A binder for this site on nucleoside 2-deoxyribosyltransferase had to grip a largely nonpolar, helical surface with an uneven profile. Glycines left stretches of backbone exposed, branched and aromatic side chains rose beside them, and scattered polar groups needed either water or a hydrogen-bonding partner. The starting design was a 71-residue minibinder with three helices. Nothing here was measured: every structure and every effect on binding was computed.

Target sequence: MRAYIGIKFHPDDRNRHDIEQLSDLLTSCGFETICVRRDIEKWGVISLSPGELMRETFEIIRSCQLVVIELSEKGVGLGIESGYAFAHAIPVITIARDGSDISDTLRGISQAVYLYEKMADLREPFQHLEIREHS

Starting binder sequence: MSKEEREERAIMSIVRKARAISERQGLPPVSDEAFAAGIRRIVKEFGIDPVDELEDGEFGALAFAVVEELS

Structure prediction before any mutation:
């Protein structure tokens, strides 16, 4: 089962540890993970035009059974990814650090919203997650 | 018709199609002006050629991104 990781882009990769921790956690719960920054851009080694990156991102999302959106930091790109997944009836799980502002709109399309203080808090909910699809 | 006028018509076509998807999916209402402005910003920021043929999922992505940003 493949999970797409959507997380805020930082050109200096200051959130690389968060990406790696989330990927490791989801892998420990039985998911194969894919992330654009890690797997397509290779941490900045590969550069694509915005349009090429968007087309690659959409193709990747269509190949996933789950989309996990990390919303501790908001971004228009996360909205695009969430909306694309929803339009294709791919389940969206939103995660964020406790105290984050999560819009009613994103809650409305998310199968679940998990708030956490430490990444490890996410292990139990993902271990018990039942994937639901829309059409 | 100038290039600018052609692009404007193409952008407004995207706005209409994305609006239709927004309504079909039951997303929260936003003003026509705010929705159109959001579409223009995202099309420009993400390098979308407004004369390109987009599919329904792409219109859905644009609609959601605008509504989420404004809600």

In the starting model, the binder's third helix supplied most of the interface. Its F64 lay against target G79, S82, G83, T105, L106 and I109, with the small A61 and A65 nearby. Binder I42 and F46 on the second helix, and I48 in the following loop, covered the region around target M54 and V76. Each mutant was made from and compared with the template, meaning the best design up to that point.

A61I, in the third helix, was predicted to diminish binding sharply. The alanine had nestled against target F58, I80 and Y84, whereas the mutant could not be placed on the target with confidence. A branched side chain probably needed more room than those bulky neighbors allowed.

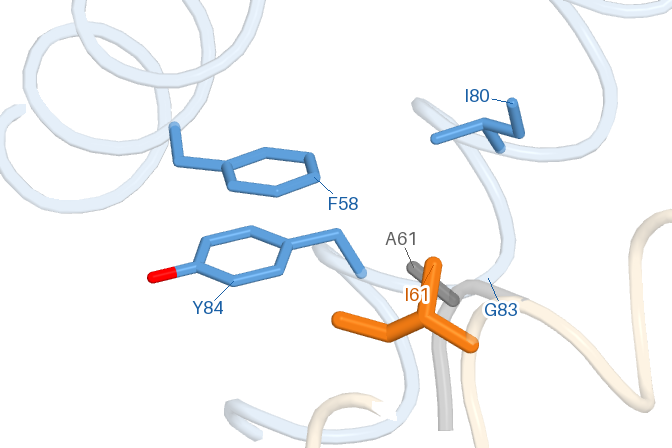
A61I beside target F58, I80, G83 and Y84, with the old side chain in gray, the new one in orange and target residues in blue. In every panel, a dashed line is a polar contact in that particular model; some don't hold up in repeat predictions, and the text doesn't count them.

F64Y was predicted to be strongly deleterious. The phenylalanine had covered target G79 and G83 while touching L106 and I109, and with tyrosine no reliable complex emerged. Since the residues differ only by a hydroxyl, the likely difficulty was fitting that group into a snug site without a suitable hydrogen-bonding partner.

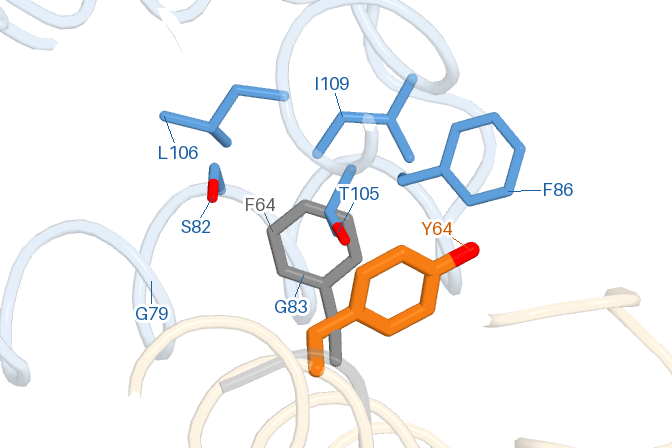
F64Y among target G79, S82, G83, F86, T105, L106 and I109.

With E68L, predicted binding was greatly reduced. This third-helix glutamate had formed a hydrogen bond to target S103, which a leucine side chain could not make. The mutant's placement was uncertain, but leucine apparently offered too little in exchange for that bond.

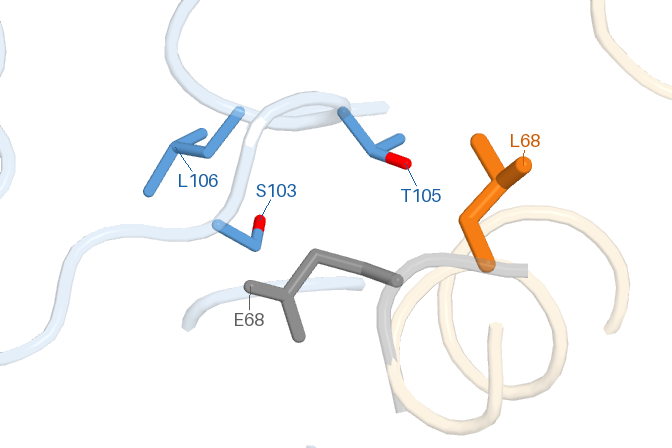
E68L near target S103, T105 and L106, with the mutant superimposed on the earlier design's pose.

G57N was expected to hurt binding badly. The glycine, early in the third helix, had only grazed target Y84, A87 and H88. Asparagine may have suited the local geometry poorly, although without a dependable model of the mutant complex, those faint contacts could not explain so large a loss.

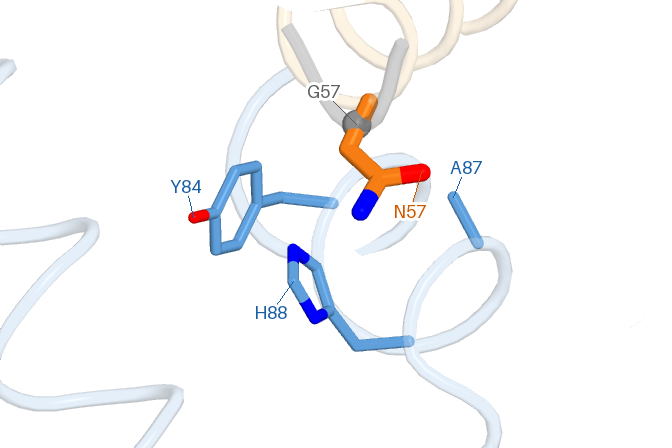
G57N facing target Y84, A87 and H88.

Predicted binding was reduced by V67N. The valine, also on the third helix, had made glancing contact with target T105, and the mutant had no well-defined binding mode. A polar amide was perhaps a poor replacement for nonpolar surface at this margin of the interface.

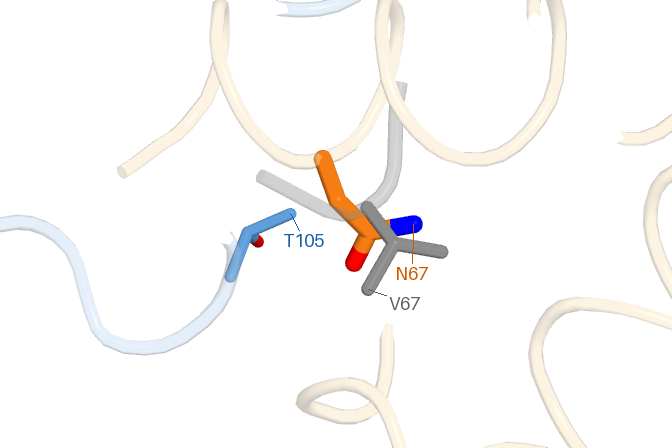
V67N next to target T105.

E45F, on the second helix, was predicted to be deleterious. The glutamate had no persistent partner on the target, and the mutant could not be positioned reliably, so the contacts left the result unexplained.

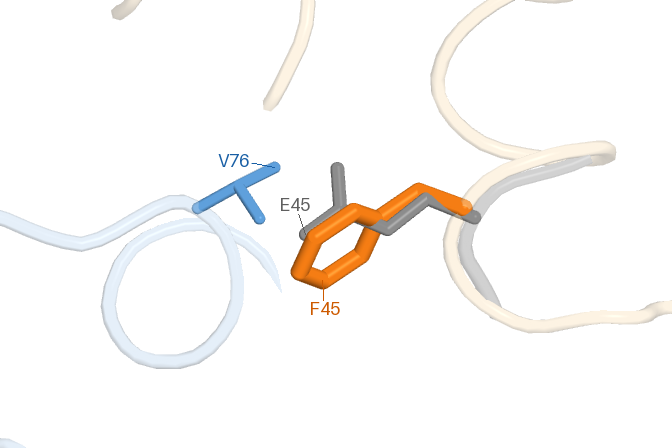
E45F shown with target V76.

E69L was predicted to diminish binding substantially. The glutamate, near the end of the third helix, had merely brushed target V76. Although leucine would ordinarily be a reasonable neighbor for valine, no convincing complex formed in the model. The charge may have mattered in a way that direct contacts did not reveal.

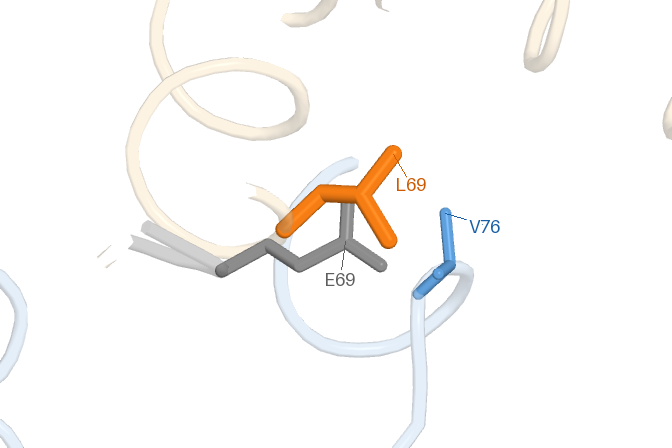
E69L alongside target V76.

A65V was expected to hurt binding. The alanine had sat against target G79 and I80, and with valine the binder's orientation became uncertain. As at binder position 61, one helical turn earlier, extra bulk plausibly kept the binder and target helices from approaching closely.

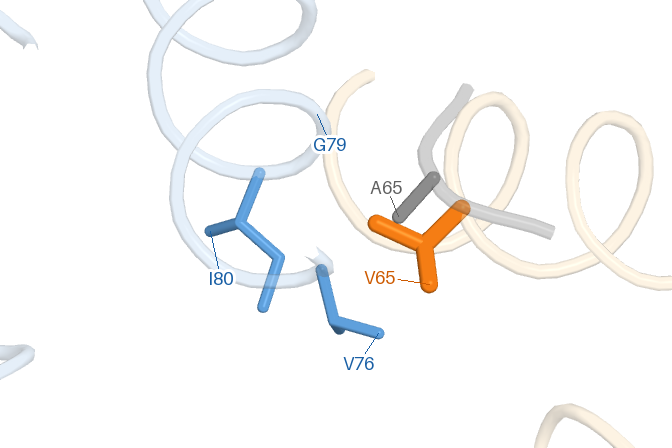
A65V opposite target V76, G79 and I80.

For E58D+F64M, predicted binding was severely reduced. Binder E58 had rested on target F58, and binder F64 on the patch around target G79 and G83; the mutant gave no trustworthy arrangement. Aspartate shortened the reach at one position while methionine replaced a flat ring with a flexible chain at the other, and either could have been responsible.

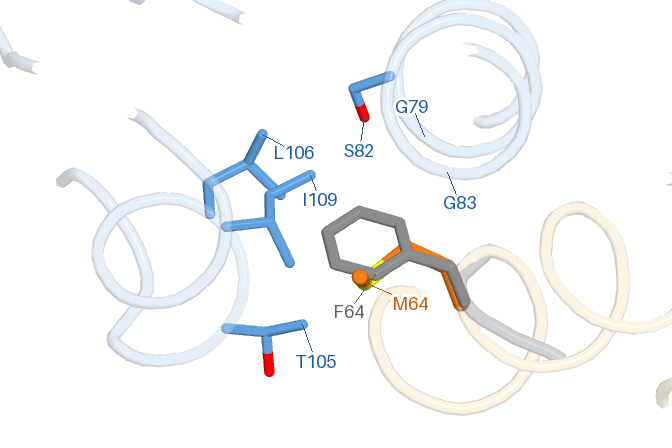
F64M amid target G79, S82, G83, T105, L106 and I109.

F64L+E69I was predicted to be highly deleterious. It removed both the ring covering the target's glycines and the glutamate near target V76, leaving the bound position unresolved. Leucine may have been a poor match for a flat surface, but a nonpolar substitution at binder position 69 had already been costly alone, so the loss could not be assigned to F64L.

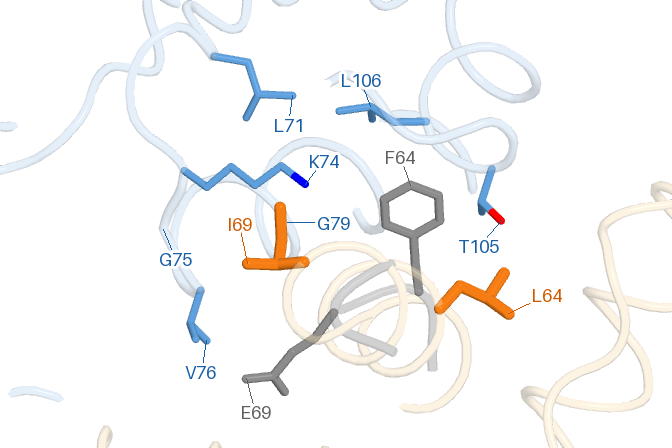
F64L+E69I with target L71, K74, G75, V76, G79, T105 and L106.

Q25L, on the first helix, was predicted to boost binding greatly. The glutamine had leaned on target F86, whereas leucine settled against target T105 and G108. Elsewhere, binder I42 gained contact with target I80, and binder E68 with target L106. Leucine probably suited the threonine's methyl group and the exposed surface at the glycine, and the more distant gains suggested a small reseating of the whole binder. This mutant became the template.

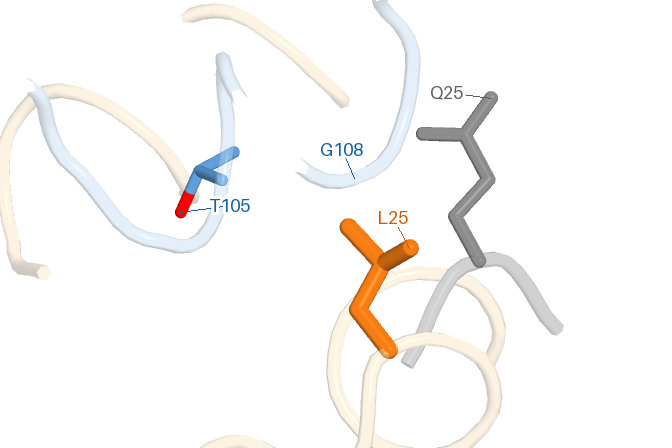
Q25L near target T105 and G108, with the earlier binder superimposed on the new pose.

F46A left predicted binding essentially unchanged. In the template, this second-helix phenylalanine had contacted target M54, V76, G77 and I80 and shared a backbone hydrogen bond with target G51. Alanine only skimmed target P50 and I80, but binder E45 now met target V76 and binder L62 met target I80. Those gains may have compensated for the missing ring, so a well-connected residue was not necessarily an essential one. The template kept F46.

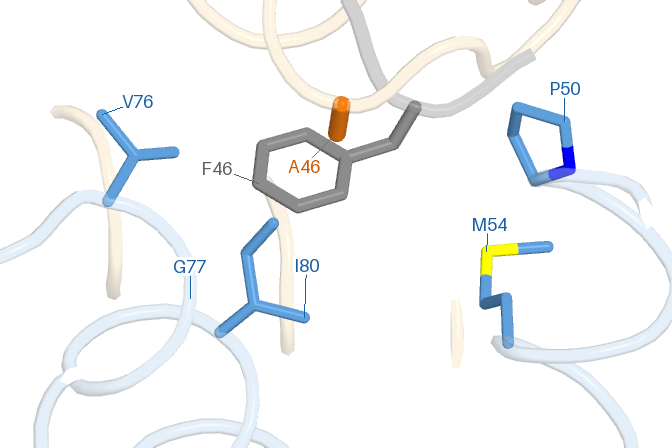
F46A beside target P50, M54, V76, G77 and I80.

F64E was expected to hurt binding severely. The ring's contacts with target G79, G83, L106 and I109 gave way to a complex too uncertain to interpret. A carboxylate in that position would presumably have had to shed water with no positive charge to offset the cost.

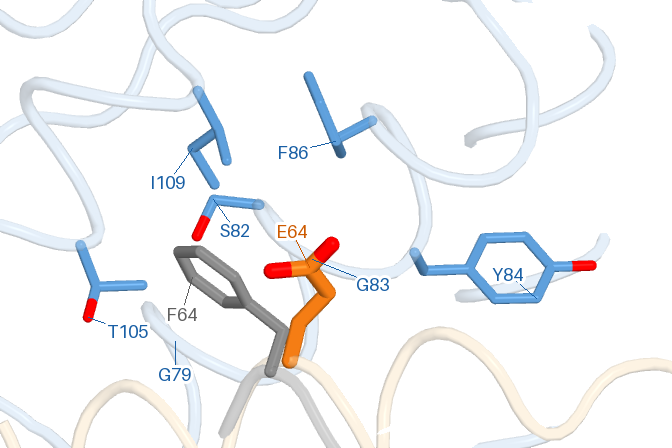
F64E among target G79, S82, G83, Y84, F86, T105 and I109.

Predicted binding was improved by G57T. Where glycine had scarcely reached the target, threonine lay against target A87 and H88 and formed a hydrogen bond to the histidine, although binder I42 lost its contact with target I80. A methyl and a hydroxyl held close to the backbone seemed to suit this partly polar edge better than asparagine's amide had on the earlier template. G57T was carried forward with Q25L.

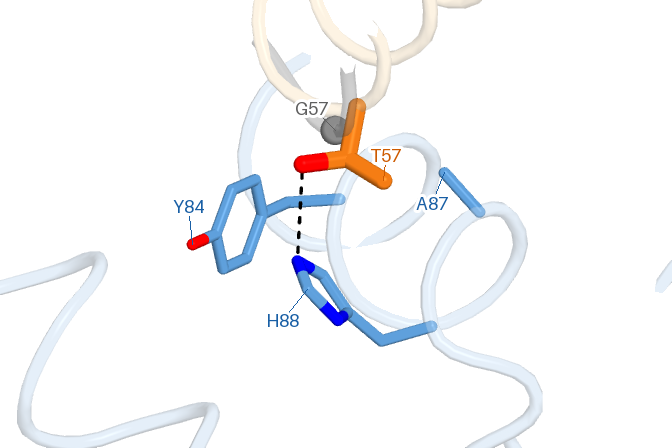
G57T opposite target Y84, A87 and H88.

F59R+E68F, both in the third helix, was predicted to be beneficial. Binder position 59 had no lasting target contact before or after. At position 68, phenylalanine gave up the hydrogen bond to target S103 but still touched S103, T105 and L106, extended to target L71, K74 and G79, and made a backbone hydrogen bond with K74. Binder F46 regained its backbone bond to target G51 and binder A61 its contact with target F58, while binder E58 lost touch with target Y84.

The broad ring may have covered enough surface to repay the lost S103 bond, as leucine apparently had not in the starting design. E68F was never tested alone, however, and an indirect contribution from F59R remained possible. Both substitutions entered the template.

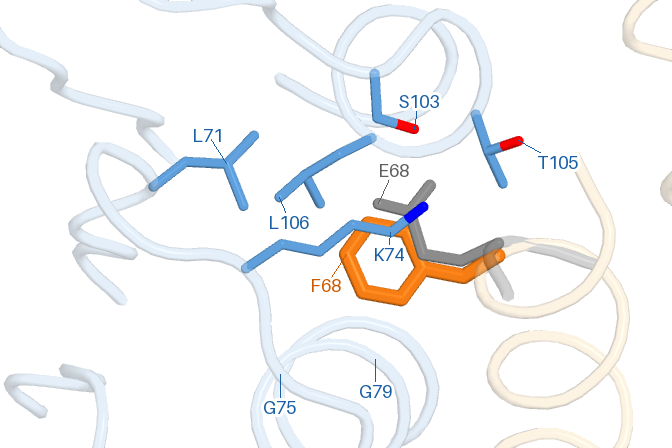
E68F with target L71, K74, G75, G79, S103, T105 and L106.

E58L+F64A was predicted to diminish binding drastically. Binder E58 had touched target F58, and binder F64 had spanned the surface between target G79 and I109; no credible placement was found for the mutant. Alanine would have left much of that surface uncovered, a likely cause given the other results at position 64, though E58L may have contributed.

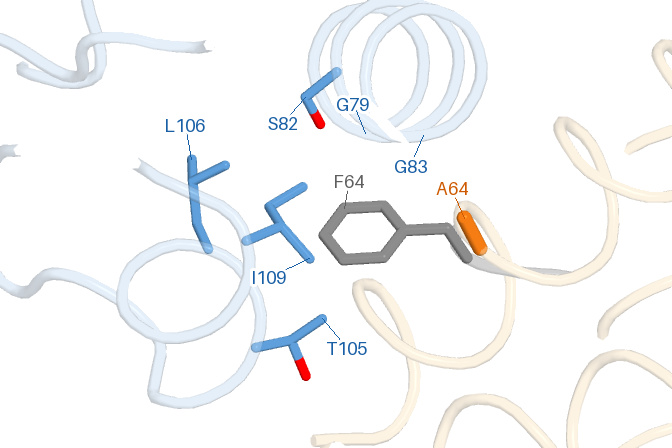
F64A facing target G79, S82, G83, T105, L106 and I109.

L25F+V67F was predicted to be roughly neutral. Binder position 25 shifted from target T105 and G108 to G108 and I109, while position 67 stayed on target T105. Binder A61 traded target F58 for I80, and binder F68 traded target L71 and K74 for V76. The larger rings seemed to redistribute the packing without a net benefit, and neither was retained.

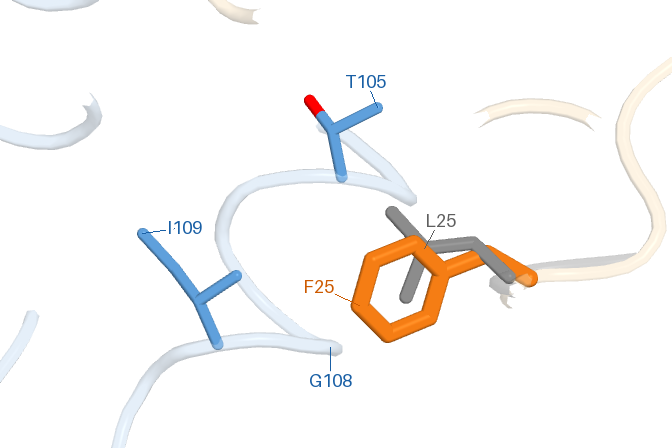
L25F near target T105, G108 and I109.

With I48Y+A65S, predicted binding was reduced. The loop tyrosine kept isoleucine's contact with target M54 and also reached target F58 and I80, while serine remained on target G79 and I80. However, binder F46 lost its backbone bond to target G51, and binder A61 and L62 parted from target F58 and I80, respectively. The tyrosine may have displaced its neighbors, or the serine hydroxyl may have been unwelcome in a tight nonpolar space.

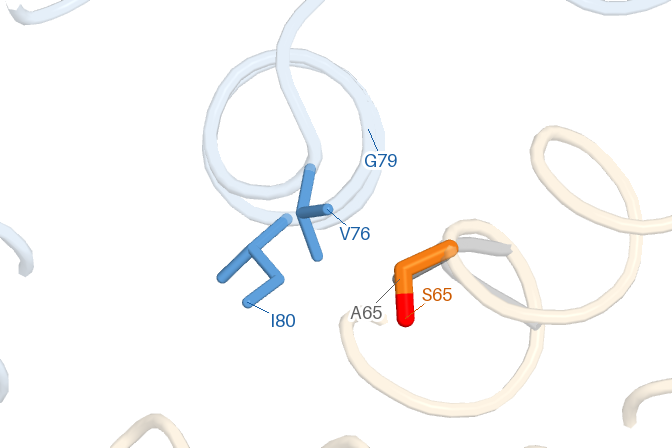
A65S beside target V76, G79 and I80.

T57D+A65V was expected to hurt binding greatly. Aspartate formed hydrogen bonds to target Y84 and H88 but lacked threonine's contact with target A87, and valine added target V76 to the alanine's partners. Meanwhile, binder I42, A61 and L62 lost their respective contacts with target V76, F58 and I80. A65V had been deleterious alone in the earlier prediction and may have wedged the helices apart; partly burying the aspartate's charge could have added to the cost.

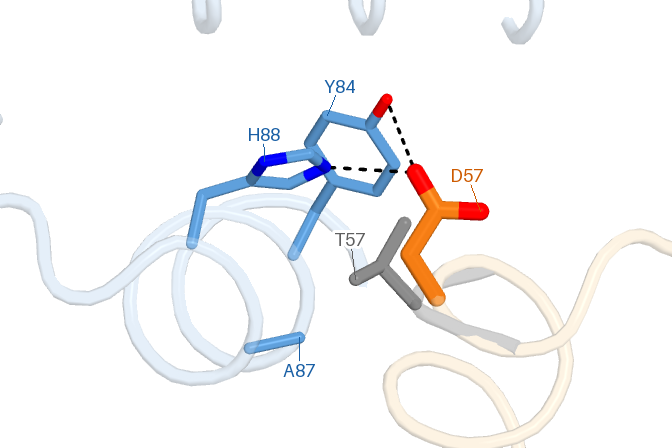
T57D alongside target Y84, A87 and H88.

The best design overall was Q25L+G57T+F59R+E68F. Its predicted binding was greatly improved over that of the starting design, and its interface was modeled with confidence.

Final binder sequence: MSKEEREERAIMSIVRKARAISERLGLPPVSDEAFAAGIRRIVKEFGIDPVDELEDTERGALAFAVVFELS

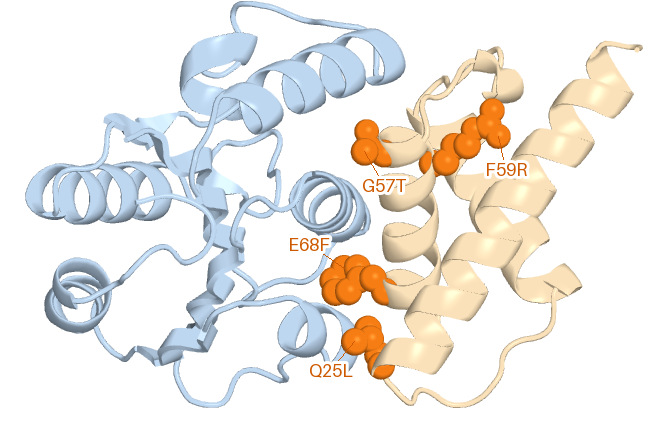
The whole final complex, with the target in pale blue, the binder in pale orange and the side chains that differ from the start as orange spheres.

Taken together, the predictions favored a binder helix that presented flat rings to the target's exposed glycines and small side chains where the helices came closest. Binder F64, over target G79 and G83, was the clearest requirement, since every mutant that replaced it fared far worse. Alanine was preferred at binder positions 61 and 65. Phenylalanine at 68, introduced together with R59, extended the interface toward target L71 and K74. Around this center, the models favored leucine at binder position 25, against target T105 and G108, and a compact threonine at 57, against target A87 and H88. Binder I42, F46 and I48 covered the flank around target M54 and V76, although the F46 ring appeared dispensable.

The predictions argued against polar or charged groups at binder position 64, branched side chains at 61 or 65, asparagine at 57 or 67, and leucine at 68. They also discouraged replacing the peripheral binder glutamates E45 and E69 with hydrophobic residues. Extra contacts at one position were a poor guide by themselves, because several mutants gained them while losing packing elsewhere.